Antibody substitutions against a Paracoccus Lrp/AsnC regulator

The target was an Lrp/AsnC family transcriptional regulator from Paracoccus: MRPVFVQFRCTPGKTYEVADAIYDREVVSELYSTSGEYDLLAKVYVPEDQDVGHYLSERLFDIPDISRTLTTMTFRAF

The starting antibody Fv, with each chain numbered sequentially, was: VH: EVKLLESGPGLVQPSQTLSLTCTVSGFSLTSLGVSWVRQPPGKGLEWIAAIDFDGDKDYNSALKSRLSINRDTSKSQVFLKMNSLQTEDTAIYFCTRDDFGGSPDYWGPGTMVTVSS VL: DIQMTQSPPSLSASLGDKVTITCQASQDIDNHLAWYQQKPGKAPRQLIRYASKFRLGTPSRFSGSGSGRDFSFSISNVASEDIASYYCLQSYSGRTFGAGTKLEIK

Nothing was measured in a lab: every structure and every effect was a computed prediction.

The first trial made two substitutions in the heavy chain's CDR-H3, H:R97→Y and H:G101→R. The arginine had only grazed the target's Y23, and the glycine the target's D20. Given this pair, predicted binding dropped. The variant could not be placed reliably, so its contacts offered no explanation. The starting design remained the template, the best design so far and the base for the next trial.

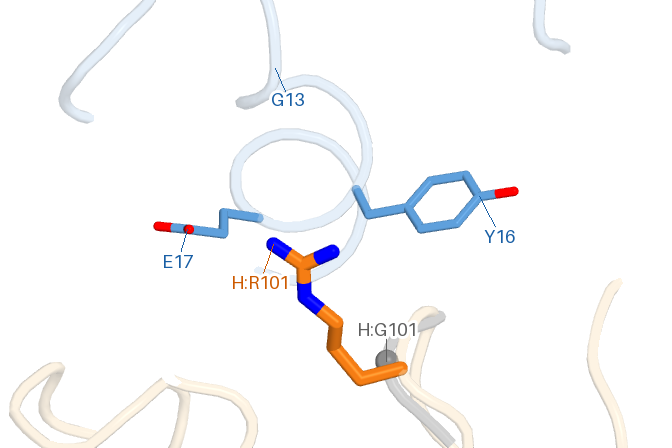
H:G101→R is laid onto the earlier pose, with the old residue gray, the new one orange and the target's G13, Y16 and E17 blue. The close-ups each come from a single predicted structure, whose polar contacts are dashed; the discussion ignores those that don't recur across predictions.

Trial 2 tried H:G101→S alone, at that same glycine beside the target's D20. In this variant, predicted recognition of the target was about equal to the template's. Serine brushed D20 just as lightly, which suggested that a small side chain fitted here but had little to offer. The glycine stayed.

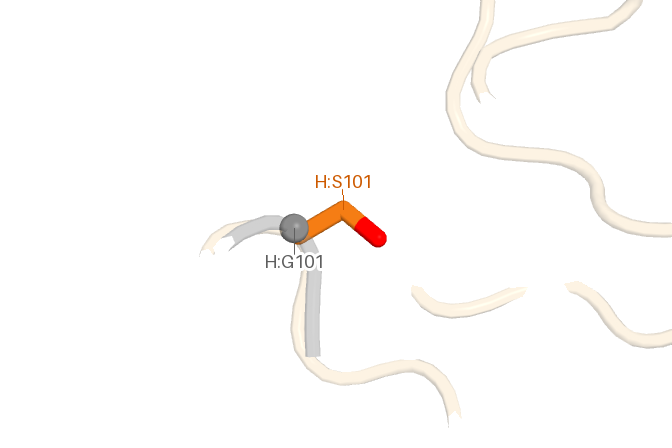
H:G101→S is shown with no target residue near enough to draw.

Trial 3 moved along the loop to H:D99→T and H:F100→L. The aspartate had rested against the target's D20, one negative charge beside another. The phenylalanine had covered the target's Y16, A19, D20 and Y23, with a backbone hydrogen bond to D20. The predicted effect was that binding got stronger, and both substitutions entered the template. Threonine still lay against D20, while leucine kept Y16, D20 and the backbone bond. On the light chain, L:L56 gained contact with the target's R25, and L:R55 lost its packing against D24. Relief of charge repulsion was a plausible reason for the gain, though neither substitution was tested alone.

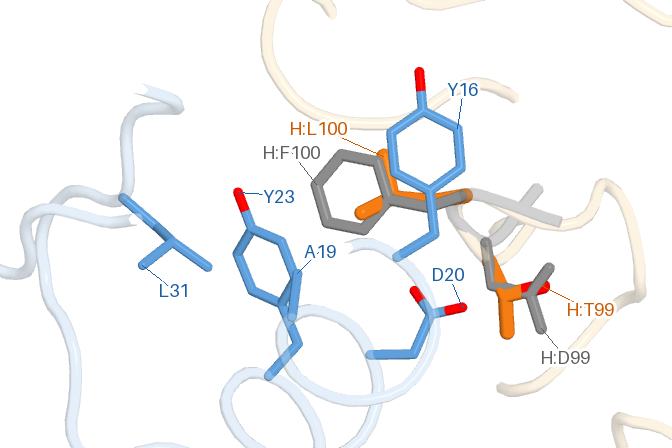
H:D99→T and H:F100→L appear with the target's Y16, A19, D20, Y23 and L31.

Trial 4 made L:R55→A in CDR-L2, where the arginine had formed a salt bridge with the target's D24. Modelled binding fell. Alanine made no lasting contact, and its neighbors let go too: L:R49 lost its packing against the target's D20, L:K53 its salt bridge to D65, and L:L56 its backbone hydrogen bond to D24. The long, positive side chain probably helped hold this whole region against the acidic surface. The template kept its arginine.

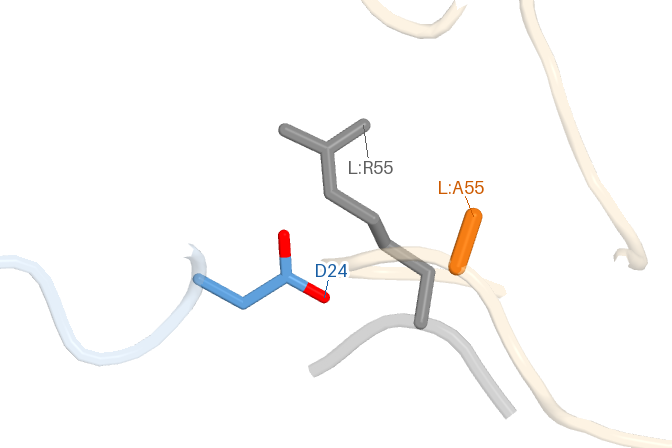
L:R55→A is shown beside the target's D24.

Trial 5 returned to CDR-H3 with H:D105→S. This aspartate had sat close to the like charge of the target's D24. Predicted recognition improved over the template, and the serine was carried forward. Serine itself held no steady contact. However, H:R97 now formed a salt bridge with D24, and H:V2 met the target's E26 through packing and a backbone hydrogen bond. Meanwhile L:Y50 lost its packing against the target's D20, and L:L56 its hold on D24. Removing the acid likely eased repulsion and let H:R97 pair with the target, so a residue could apparently help without making a contact of its own.

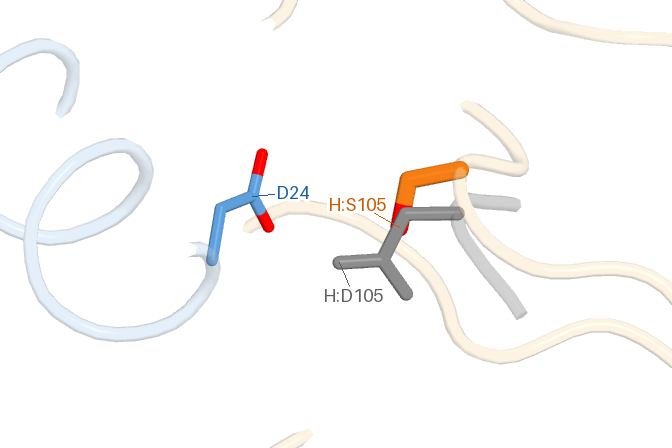
H:D105→S is shown with the target's D24.

Trial 6 paired L:D30→G in CDR-L1 with L:Y92→D in CDR-L3. Neither original residue had been in steady contact with the target. The computed effect was that binding got much weaker, and the pair was set aside. The new residues made no steady contact either, yet the binder shifted on the target. Direct contacts did not explain the loss; altered loop shape was one possibility.

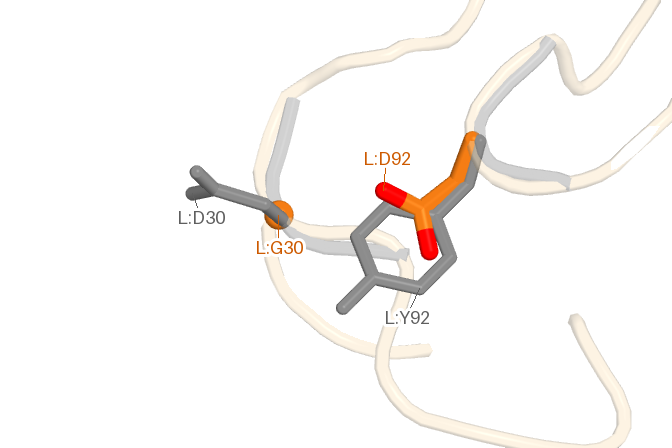
L:D30→G and L:Y92→D are shown with the old binder laid onto the new pose and no target residue in drawing range.

Trial 7 combined H:G101→L with L:K53→W. The glycine had skimmed the target's D20, while the CDR-L2 lysine had lain against E17, bridged to D65 and sat near the positive K14. Predicted binding dropped sharply, leaving the template unchanged. No trustworthy pose emerged. Added bulk at either site might have crowded the interface, but the two effects could not be separated.

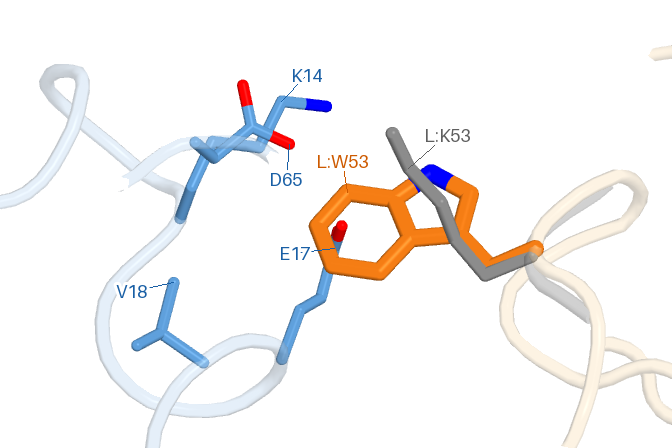
L:K53→W is laid onto the earlier pose among the target's K14, E17, V18 and D65.

Trial 8 made L:Y50→W and L:L56→K, both in CDR-L2. The tyrosine had leaned on the target's E17 and hydrogen-bonded to D20, and the leucine had touched the target's R25. In this variant, modelled recognition was far poorer than in the template, and neither change was kept. Its placement was too uncertain to read contacts from. Tryptophan lacks the tyrosine hydroxyl, and lysine would have brought positive charge near R25, so either could have contributed.

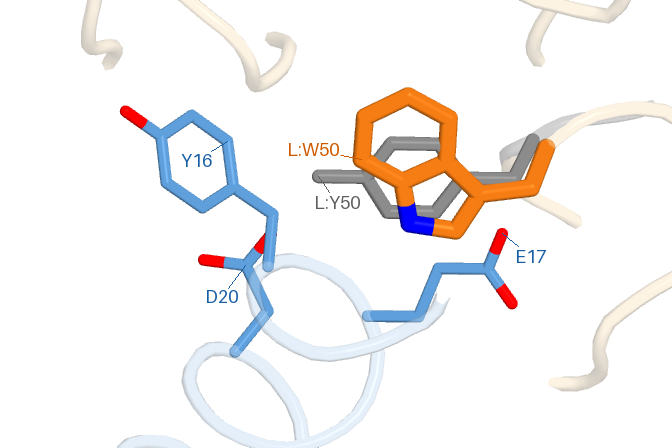
L:Y50→W is overlaid on the earlier pose with the target's Y16, E17 and D20.

Trial 9 joined H:L100→P with L:L56→G. The heavy-chain leucine had nestled against the target's Y16 and D20, with a backbone hydrogen bond to D20, and the light-chain leucine had met R25. The expected effect was much weaker binding, so both leucines stayed. No reliable complex was found. Proline has no backbone amide hydrogen to donate and might have broken the bond to D20, while glycine left no side chain for R25.

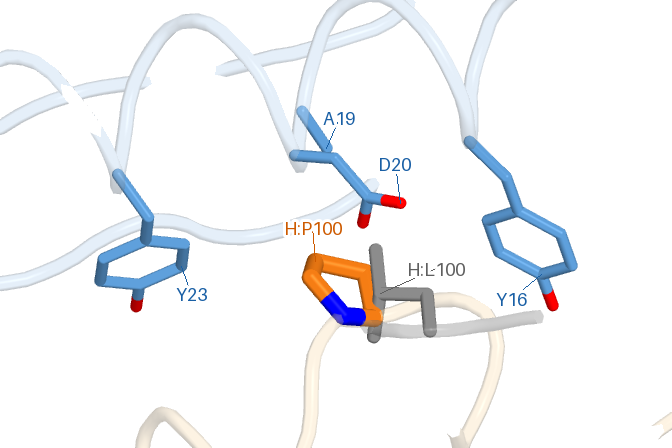
H:L100→P appears with the target's Y16, A19, D20 and Y23.

Trial 10 introduced H:L32→D in CDR-H1 together with L:R55→D. The leucine had rested on the target's Y23, and the arginine had paired with D24. Computed binding fell steeply, and the template stood. The variant had no dependable pose. Two more acids probably suited this acidic surface poorly, one replacing a nonpolar contact and the other turning attraction into repulsion.

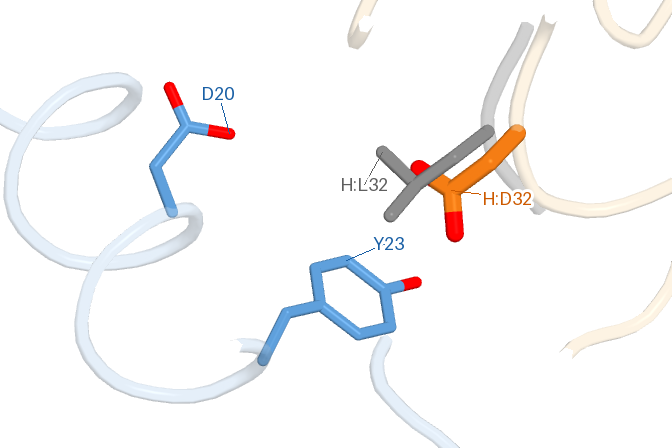
H:L32→D is laid onto the earlier pose near the target's D20 and Y23.

Trial 11 made L:N31→E in CDR-L1 and L:R49→Y in the framework. The asparagine had just reached the target's E17, and the arginine had lain along D20 and formed a salt bridge with D24. Predicted recognition was poorer than in the template, so the pair was dropped. Glutamate gained a salt bridge to the target's K14 but also sat near the negative E17. Tyrosine preserved the packing against D20 without the bridge to D24. The new attraction seemingly did not repay those combined costs.

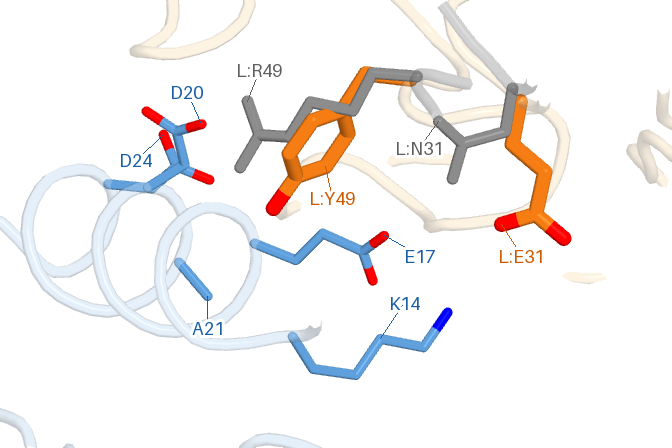
L:N31→E and L:R49→Y appear with the target's K14, E17, D20, A21 and D24.

Trial 12 tried H:T99→V and L:L56→M, at residues that had touched the target's D20 and R25, respectively. The predicted effect was that binding got far weaker, and neither was retained. With no credible pose, contacts could not explain why such modest changes cost so much. Valine resembles threonine in shape but lacks its hydroxyl, which might have mattered beside D20, although the methionine could equally have been responsible.

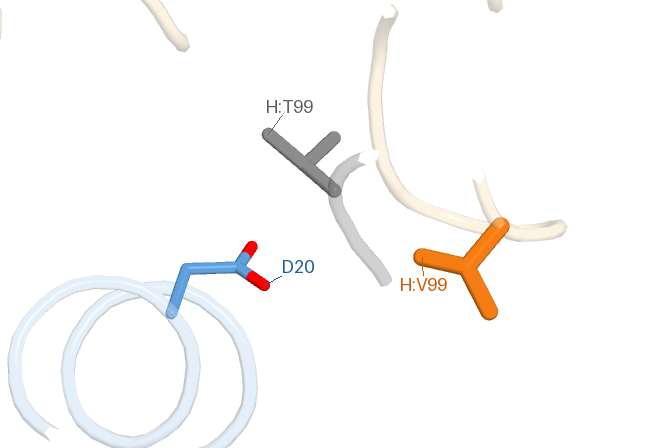
H:T99→V is overlaid on the earlier pose beside the target's D20.

Trial 13 changed two neighbors in CDR-L2, with L:K53→T and L:F54→R. The lysine had contacted the target's E17 and bridged to D65 while lying near K14; the phenylalanine had no steady partner. Predicted binding rose, and both substitutions joined the template. Threonine gave up the salt bridge and hydrogen-bonded to E17, while arginine made no lasting contact. The new bond and less repulsion from K14 might have helped, as might an indirect effect of the arginine, so the credit belonged to the pair.

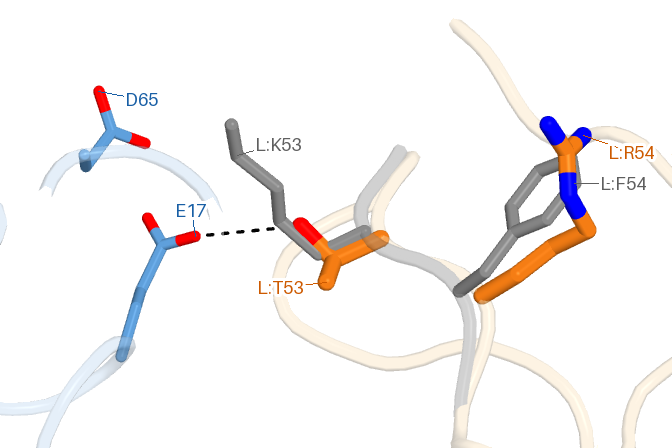
L:K53→T and L:F54→R are shown with the target's E17 and D65.

Trial 14 made L:Y50→I and L:L56→Y. The tyrosine had lain against the target's E17 and hydrogen-bonded to D20, while the leucine by now only skirted D24 and R25. Modelled recognition was far poorer than in the template, which was retained. Isoleucine still touched E17 but lost the bond to D20, and the new tyrosine settled against R25. The salt bridge from H:R97 to D24 and the hydrogen bond from L:T53 to E17 also disappeared. As in trial 8, this suggested a role for the L:Y50 hydroxyl, though L:L56 had changed both times.

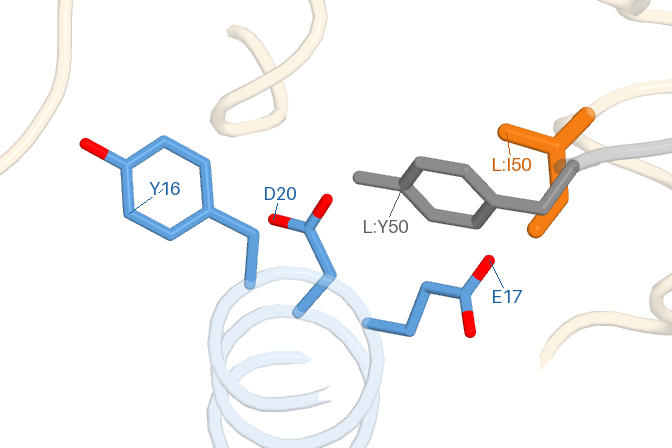
L:Y50→I appears with the target's Y16, E17 and D20.

Trial 15 combined H:L32→M with L:L56→D. The first leucine had sat against the target's Y23, and the second at the fringe of D24 and R25. Predicted binding dropped a long way, and the template stayed as it was. The variant could not be positioned with confidence. An acid near D24 might have been repelled, or methionine might have fitted Y23 less well.

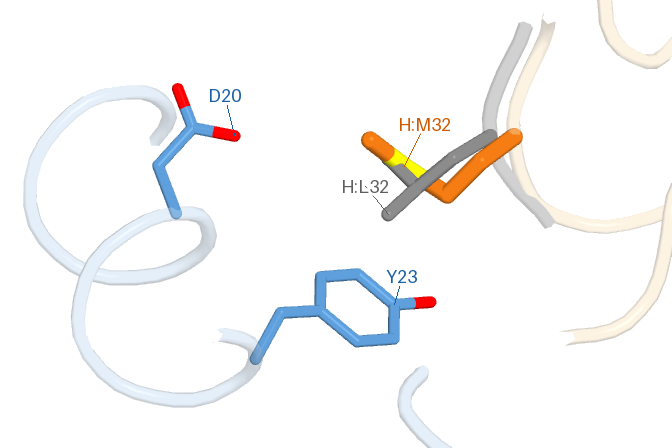
H:L32→M is laid onto the earlier pose with the target's D20 and Y23.

The best design overall was therefore the one from trial 13, carrying H:D99→T, H:F100→L, H:D105→S, L:K53→T and L:F54→R. It was predicted to bind far better than the start, with moderate confidence in its interface. Its sequence was: VH: EVKLLESGPGLVQPSQTLSLTCTVSGFSLTSLGVSWVRQPPGKGLEWIAAIDFDGDKDYNSALKSRLSINRDTSKSQVFLKMNSLQTEDTAIYFCTRDTLGGSPSYWGPGTMVTVSS VL: DIQMTQSPPSLSASLGDKVTITCQASQDIDNHLAWYQQKPGKAPRQLIRYASTRRLGTPSRFSGSGSGRDFSFSISNVASEDIASYYCLQSYSGRTFGAGTKLEIK

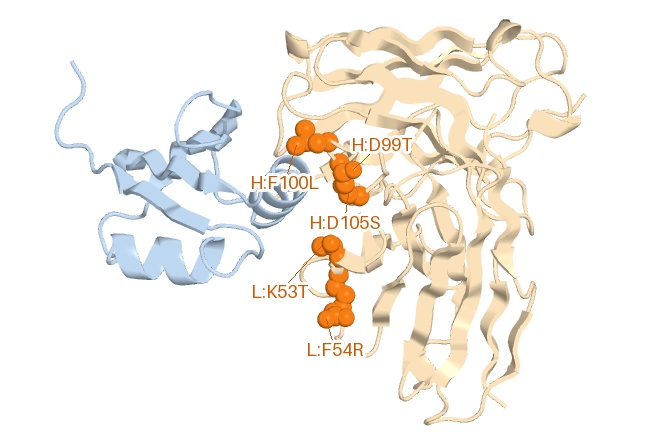
The whole final complex shows the target in pale blue and the binder in pale orange, with side chains that differ from the start as orange spheres.

So what did this target want from a binder? The predictions favored positive and neutral polar side chains facing the acidic helix that bears its E17, D20 and D24. Arginines at H:R97, L:R49 and L:R55 formed salt bridges with D24, and L:R55 had the support of a single substitution. Hydroxyl-bearing residues served the other acids, with L:Y50 hydrogen-bonding to D20, L:T53 to E17, and H:T99 resting against D20.

Around that core, the favored design put nonpolar H:L100 against the target's Y16 and A19, with its backbone free to bond to D20. H:S31 and H:L32 met the target's Y23, while H:V2 and H:Y106 held E26. A small residue, glycine or serine, sufficed at H:G101.

The predictions argued against placing acids near the target's D20 and D24, or removing the arginines that paired with D24. More tentatively, since the evidence came from paired substitutions, they disfavored proline at H:L100, bulk at H:G101 and loss of the hydroxyl at L:Y50 or H:T99. Every variant that replaced L:L56 fared far worse, always alongside another change, so keeping that leucine was the safer predicted choice.